Designing a nanobody against DNA-deoxyinosine glycosylase

Target, DNA-deoxyinosine glycosylase from an unclassified Hydrogenophaga: MSRLLGLAPVLDAHTRVLVLGSFPGAASLRARQYYGHPQNHFWKILGALWQLPLPAMAYAERVAVLHERGLGVWDVYGACEREGSLDANIRNAEVNDFAWVQRSCPRLEAIAHNGGESFRHAKHTEQLGVPVYKLPSTSPANASWSFDRKFAAWSEVLMRHTGV

Starting nanobody (both chains are numbered sequentially): QVQLQESGGGLVQPGGSLTLSCAASGYPIVFLYMGWFRQAPGKENEGVAAIEGGGSITTYADSVKGRFTISRDNAKDTVYLRMNSLKPEDTAIYYCASINSLILESGSADYWGQGTQVTVSS

Predicted complex (target, then binder):
């Protein structure tokens, strides 16, 4: 129905891994914050990995930690039409241009797609010349994966590239 | 943090053109979404145009579509607003901002410039 516009990336010249979702959910758009739904596991996973109380921290502090740890966050779609928050309802999506990331992030080591809708666009991110991973979606819609399974998969990729 | 300074405002006749510039320092703008906002006397701040980091996605307020063009030169850390076919209702202080989304609302802005006055009058 109405055109939705995504969020600005969390990136800098030191980014080593770029995490790409599909498009922000409704809670994230309202808050203008990545992974803002209280039941999304993204911040809980990173908090467990880095042993920081990320879900309880202010968003600006969480973003500072992302930069410090070399983790970038963005989405595959910059704009779309969608009813609700489900990936299945995304229509008329515009895919972000990723070519500039290669030039601007010389320390980039990997792309990690958060979920299957994001991963459908791996051929665009494979052109950046780094390994591309599919990770289990952190969305509450991913009911088939327990927190522990998601944590194990995410930890394997992030520990390989961002260090501890 | 990024610091933003607008320039290029001034007095122009109806139907005229101006190009505003926004010089950024302290942070590379390629990592930032950027926008232009304006506030006319007695009116609320309104979004005018926004552009994503690579320049491929732009948005415009309905009132300026077809007349205004936002662009960026990431090598110079500069954002532009080319304003054609100016009307008296375009009279406002124009602000450059870094934004966390392309939504044309002042709540999306993280850091603001100082503003530059554009006056459209005969």
């Amino acid at each position: 129905m109405s055109r939705l516009l995504g969020l600005a990336p969390v990136l800098d010249a030191h980014t080593r891994v770029l995490v790409l979702g599909s498009f922000p959910g409704a809670a994230s758009l309202r808050a203008r914050q990545y992974y803002g739904h209280p039941q999304n596991h993204f911040w809980k996973i990173l908090g467990a990995l880095w042993q920081l109380p990320l879900p309880a921290m202010a968003y600006a502090e969480r973003v500072a930690v992302l930069h410090e740890r070399g983790l970038g966050v963005w989405d595959v779609y910059g704009a779309c039409e969608r009813e609700g928050s489900l990936d299945a309802n995304i229509r008329n999506a515009e895919v972000n241009d990723f070519a500039w990331v290669q030039r601007s992030c010389p320390r980039l080591e990997a792309i990690a797609h958060n979920g299957g809708e994001s991963f459908r666009h791996a051929k665009h991110t494979e052109q950046l010349g780094v390994p591309v991973y599919k990770l289990p979606s952190t969305s509450p819609a991913n009911a088939s994966w327990s927190f522990d399974r998601k944590f194990a998969a995410w930890s394997e990729v992030l520990m390989r590239h961002t260090g501890v | 943090q990024v610091q933003l300074q607008e320039s290029g405002g001034g007095l122009v006749q109806p139907g005229g053109s101006l190009t505003l510039s926004c010089a950024a320092s302290g942070y590379p703008i390629v990592f930032l979404y950027m926008g232009w906002f304006r506030q006319a006397p007695g009116k609320e701040n309104e979004g005018v145009a926004a552009i994503e980091g690579g320049g491929s996605i732009t948005t415009y307020a309905d009132s300026v579509k077809g007349r205004f063009t936002i662009s960026r030169d990431n090598a110079k850390d500069t954002v532009y607003l080319r304003m054609n076919s100016l009307k008296p209702e375009d009279t406002a202080i124009y602000y450059c901002a870094s934004i966390n989304s392309l939504i044309l609302e002042s709540g999306s802005a993280d850091y603001w410039g100082q503003g530059t006055q554009v006056t459209v009058s005969s």

All structures and effects on binding described here are computational predictions, not measurements.

1. The first variant makes three mutations in the starting nanobody, our initial reference: Val30Ile, Glu52Phe and Ser108Trp. In CDR1, Val30 rests against the target's Trp100. Glu52 in CDR2 grazes the target's Trp74 and Trp100, and Ser108 in CDR3 grazes its Arg32. The combination is predicted to be very harmful. Ile30 keeps its contact, Phe52 meets the target's Pro9, Trp74 and Trp100, and Trp108 reaches Leu7, Leu29 and Arg32. However, the binder's Tyr33 loses its hydrogen bond to Trp74, and its Phe31 and Asn100 lose some packing. The added bulk may displace better contacts than it creates.

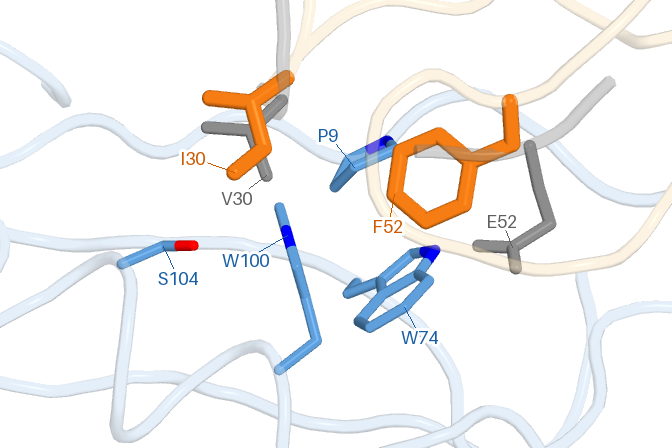
Glu52Phe and Val30Ile near the target's Pro9, Trp74, Trp100 and Ser104, with old side chains gray, new ones orange and target residues blue. The close-ups each come from a single predicted structure, whose polar contacts are dashed; the text counts only contacts that most of the models share.

2. Gly53Asn and Gly54Pro replace adjacent glycines in CDR2. Gly53 has no stable partner, and Gly54 only brushes the target's Trp100. The prediction is that this pair is very harmful. The variant cannot be placed reliably on the target. Glycine permits backbone angles that other residues resist, so the loop may fit poorly in this sequence context.

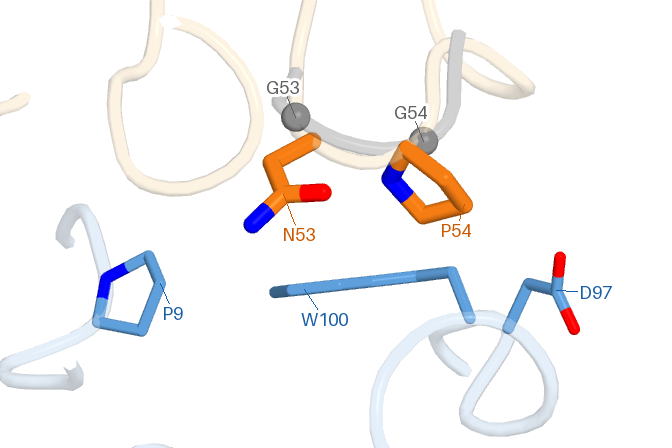
Gly53Asn and Gly54Pro, superimposed on the reference's pose, with the target's Pro9, Asp97 and Trp100.

3. Asn100Leu changes a CDR3 residue that lies against the target's Arg32 and forms a backbone-to-backbone hydrogen bond with its Ala8. On its own, this mutation is predicted to be very harmful. No dependable binding geometry emerges. Leucine has the same backbone groups, so the cause presumably lies in the side chain: a branched hydrocarbon may suit the space beside the charged Arg32 less well than a polar amide.

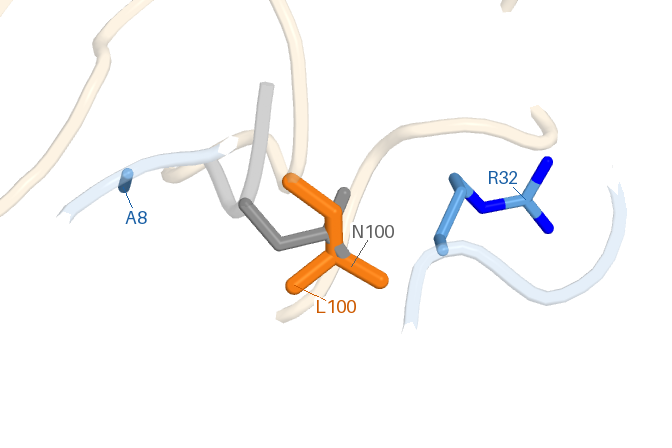
Asn100Leu with the target's Ala8 and Arg32.

4. Ile99Leu and Ile103Val are conservative mutations in CDR3, where Ile99 skims the target's Ala8 and Ile103 packs against its Leu5. Together they are predicted to be helpful, and this variant becomes the reference. Both new residues keep the same partners, while the backbone of the binder's Thr58 gains a hydrogen bond to the target's Arg3. Small changes in shape may let the nanobody settle more comfortably, though neither mutation can be credited separately.

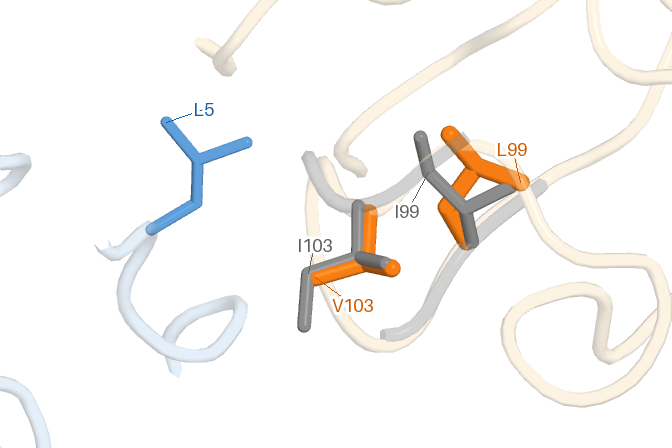
Ile103Val and Ile99Leu with the target's Leu5.

5. Tyr27Arg, Ile57Pro and Leu99Tyr alter all three CDRs. Tyr27 hydrogen-bonds to the backbone of the target's Leu11, Ile57 sits against its Gly78, and Leu99 lightly touches its Ala8. This set is predicted to be very harmful. The modelled complex is too uncertain to show new contacts. A lost hydrogen bond, a backbone constrained by proline or crowding at position 99 could each contribute.

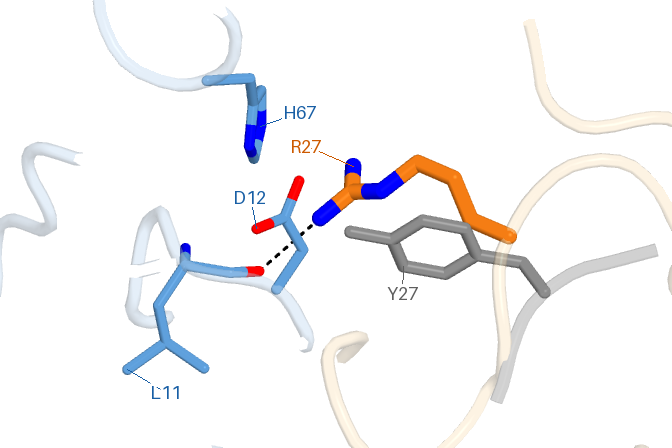
Tyr27Arg with the target's Leu11, Asp12 and His67.

6. The next variant combines Ser56Tyr and Ile57Lys in CDR2 with Leu102Ile in CDR3. Ser56 just reaches the target's Asp97, Ile57 covers its Gly78, and Leu102 contacts its Leu5. The predicted effect is very harmful. Tyr56 packs against Asp97, Lys57 forms a salt bridge with the target's Glu94, and Ile102 stays on Leu5. Meanwhile, the binder's Phe31 parts from the target's Trp100 and Cys105, and its Tyr33 from Leu7. An exposed salt bridge probably cannot repay this loss of aromatic packing.

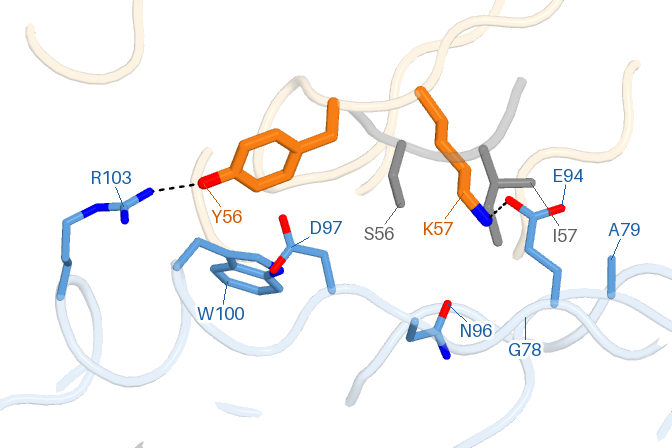
Ile57Lys and Ser56Tyr with the target's Gly78, Ala79, Glu94, Asn96, Asp97, Trp100 and Arg103.

7. Phe31Trp is introduced with Leu99Thr and Ser101Ala. Phe31, in CDR1, nestles among the target's Leu11, Asp12 and Cys105 and the helical residues Trp100 and Ser104. Leu99 grazes the target's Ala8, and Ser101 lies against its Leu7. These mutations are predicted to be very harmful. The variant finds no well-defined position on the target. Tryptophan may be too large for the space phenylalanine fills, although the CDR3 mutations could also be responsible.

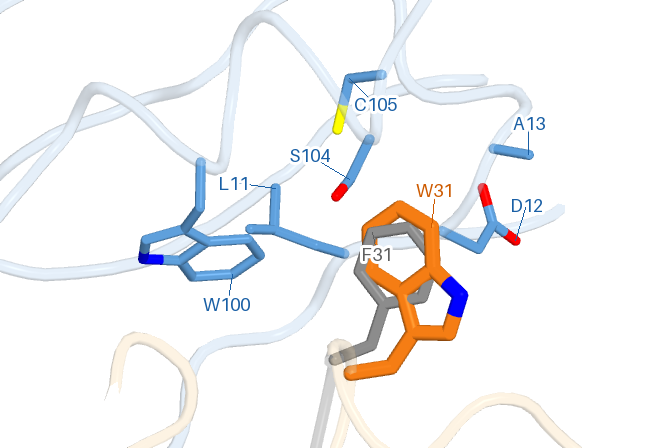
Phe31Trp with the target's Leu11, Asp12, Ala13, Trp100, Ser104 and Cys105.

8. Phe31Gly removes the same ring altogether, while Gly107Glu adds an acid to CDR3 where glycine makes only glancing contact with the target's Arg32. The calculation again indicates a very harmful change. Gly31 merely brushes the target's Pro9 and Trp100, and Glu107 forms no salt bridge. The binder's Ile57 and Ser101 gain contacts with the target's Glu94 and Gly6, respectively, but Tyr27 loses its hydrogen bond and Asn100 its packing on Arg32. The space left by the ring is a likely cause, though not an isolated one.

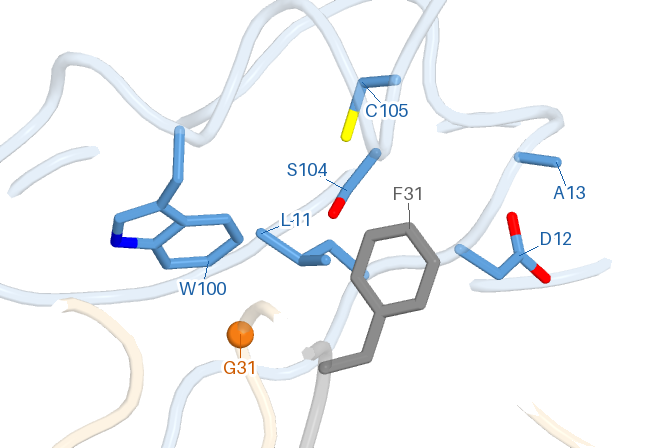
Phe31Gly with the target's Leu11, Asp12, Ala13, Trp100, Ser104 and Cys105.

9. Here Gly107Glu, beside the target's Arg32, is paired with Tyr33Ala. In CDR1, Tyr33 lies along the target's Leu7, Ala8 and Pro9 loop and hydrogen-bonds to Trp74 on a strand. The pair is predicted to be very harmful. No reliable complex results. Alanine offers neither the broad ring nor the hydroxyl, which could explain the loss, but Glu107 may share the blame.

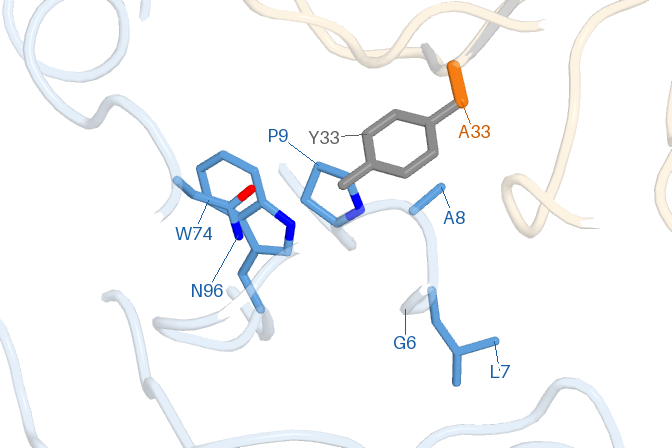
Tyr33Ala, superimposed on the reference's pose, with the target's Gly6, Leu7, Ala8, Pro9, Trp74 and Asn96.

10. Phe31His changes the ring lodged between the target's Leu11 and Trp100, and Leu99Tyr enlarges the residue that skims its Ala8. For binding, this is predicted to be very harmful. The nanobody's placement becomes uncertain. Histidine is smaller and more polar than phenylalanine and may suit this largely nonpolar patch poorly. Leu99Tyr also appears in variant 5, however, and is an equally possible cause.

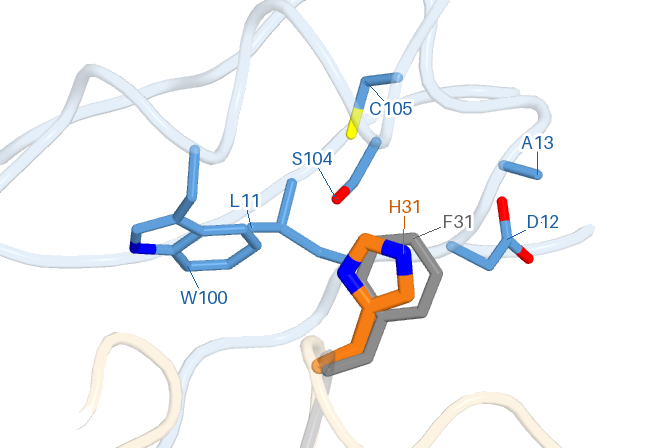
Phe31His, superimposed on the reference's pose, with the target's Leu11, Asp12, Ala13, Trp100, Ser104 and Cys105.

11. Tyr33Asp alone replaces the tyrosine that spans the target's Leu7 to Pro9 and bonds to its Trp74. The mutation is predicted to be very harmful. No trustworthy arrangement is found, and this time the effect belongs to one position. Aspartate is probably too short to reproduce the tyrosine's contacts, and burying its charge against a nonpolar loop would be costly.

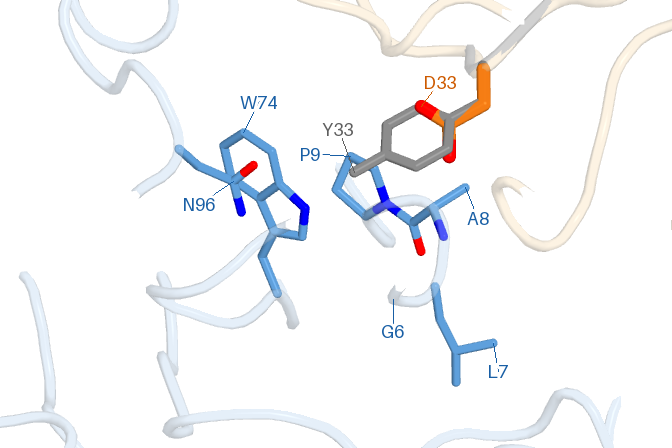
Tyr33Asp, superimposed on the reference's pose, with the target's Gly6, Leu7, Ala8, Pro9, Trp74 and Asn96.

12. Ser56Arg lengthens the CDR2 side chain that only just reaches the target's Asp97. This single mutation is predicted to be helpful, and it joins Leu99 and Val103 in the new reference. Arg56 packs against Asp97, forms a salt bridge with it and hydrogen-bonds to the backbone of the target's Val95. Arginine's reach and positive charge seem well matched to this acidic loop. Tyr56 in variant 6 offers packing without the charge, although its companion mutations cloud the comparison.

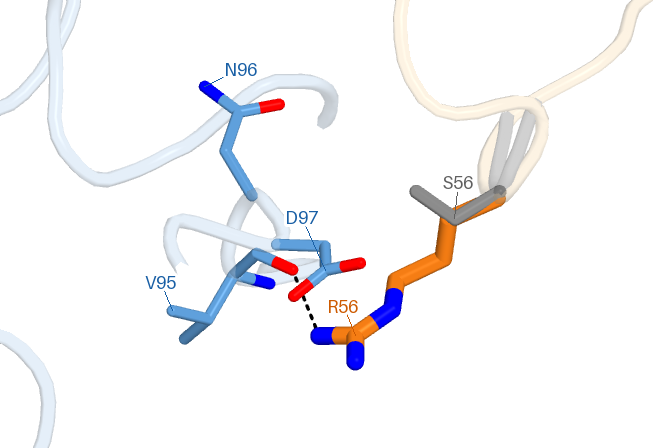
Ser56Arg with the target's Val95, Asn96 and Asp97.

13. Gly54Gln puts a long, polar side chain where glycine brushes the target's Trp100. It is predicted to be very harmful. The model no longer settles on a clear binding mode. A flexible amide may be hard to accommodate so close to the tryptophan, or it may alter the CDR2 turn.

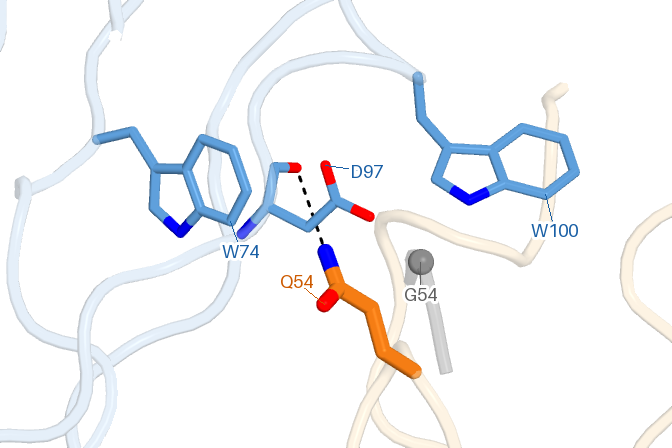
Gly54Gln with the target's Trp74, Asp97 and Trp100.

14. Leu99Val and Asn100Tyr change neighbors in CDR3. Leu99 grazes the target's Ala8, while Asn100 bonds to the Ala8 backbone and leans on Arg32. The variant is predicted to be harmful, though less so than the earlier setbacks. Val99 and Tyr100 preserve these contacts, and the binder's Ser108 gains a hydrogen bond to Arg32, so the contacts do not explain the decline. Tyrosine's flat ring may lie beside arginine more easily than leucine does.

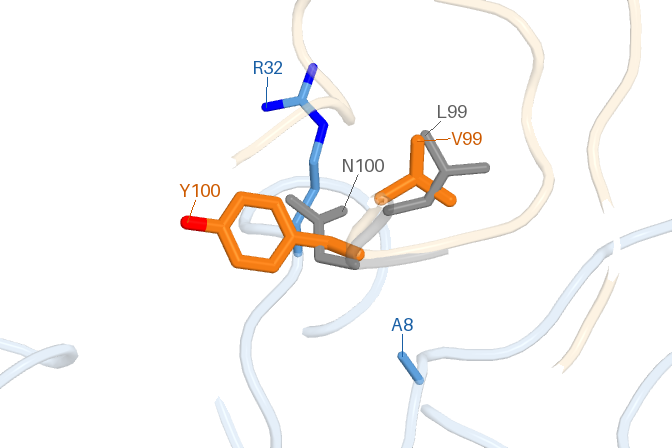
Asn100Tyr and Leu99Val with the target's Ala8 and Arg32.

15. Ile57Tyr enlarges the residue resting on the target's Gly78, and Asn100Ile replaces the amide beside its Ala8 and Arg32. The predicted outcome is very harmful. The complex is again poorly defined. The result echoes Asn100Leu and suggests that branched hydrocarbons are unwelcome at binder position 100, although Tyr57 may add crowding of its own.

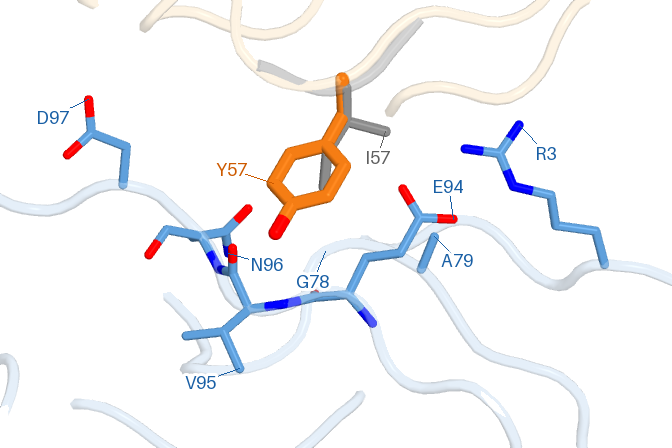
Ile57Tyr, superimposed on the reference's pose, with the target's Arg3, Gly78, Ala79, Glu94, Val95, Asn96 and Asp97.

16. Gly53Asn and Gly54Pro return, now with Glu52Asp. In the reference, Glu52 grazes the target's Trp74, Gly53 has no steady partner, and Gly54 brushes its Trp100. The trio is predicted to be helpful and is carried forward. Asp52 lightly touches the target's Asn96, Asn53 packs against Pro9 and Trp100, and Pro54 against Asp97 and Trp100. The binder's Val30 gains contact with the target's Ser104 and the Gly107 backbone bonds to Arg32, while Ser101 leaves Leu7. The shorter Asp52 may allow a turn that Glu52 hinders in variant 2. However, the mutations from variants 4 and 12 are also present now, so Asp52 cannot take sole credit.

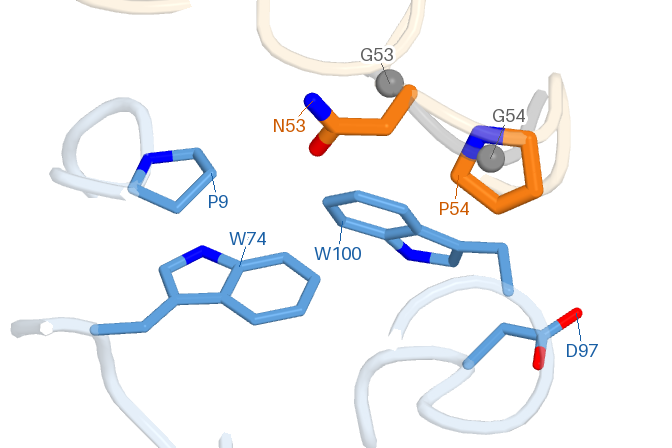
Gly53Asn and Gly54Pro with the target's Pro9, Trp74, Asp97 and Trp100.

Variant 16 is the best design overall. It carries Glu52Asp, Gly53Asn, Gly54Pro, Ser56Arg, Ile99Leu and Ile103Val, has a confidently modelled interface, and is predicted to bind far better than the starting nanobody.

Final sequence: QVQLQESGGGLVQPGGSLTLSCAASGYPIVFLYMGWFRQAPGKENEGVAAIDNPGRITTYADSVKGRFTISRDNAKDTVYLRMNSLKPEDTAIYYCASLNSLVLESGSADYWGQGTQVTVSS

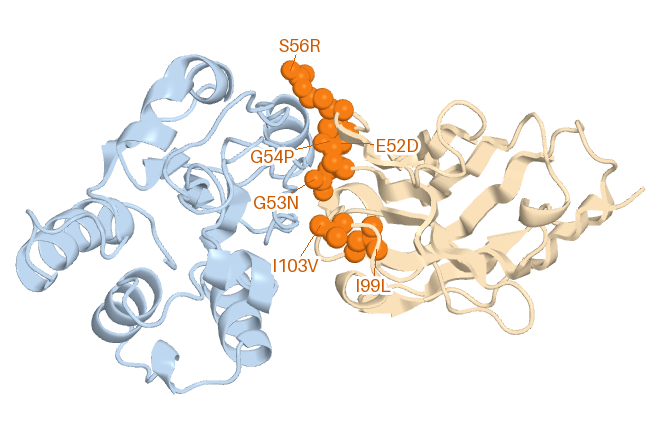
The final complex, with the target pale blue, the binder pale orange and side chains that differ from the start as orange spheres.

For this target, the predictions favor keeping the aromatic residues of CDR1. Phe31 fills the patch around the target's Leu11, Trp100 and Cys105, helped by Val30, while Tyr33 covers Leu7 to Pro9 and bonds to Trp74. Every variant altering either ring is predicted to be very harmful, although only Tyr33Asp is tested alone.

In CDR2, the predictions favor Asp52, Asn53 and Pro54 as a unit, presenting compact side chains to the target's Trp100. Position 56 benefits from a long, positive residue near the target's Val95 and Asp97. In the final model, Arg56 keeps its hydrogen bond and packing there, though not the salt bridge. Ile57 is best left against the target's Gly78.

The target's Leu5 is best served by the modest side chains of Thr59, Leu102 and Val103. Its Arg32 is met by the polar Asn100, a salt bridge from Glu105 and the backbone of Gly107, with Asn100 also bonding to the Ala8 backbone. The predictions argue against aspartate at binder position 33, glutamine at 54 and branched hydrocarbons at 100, and against bulk or charge that gains new contacts while disturbing those of Phe31 and Tyr33.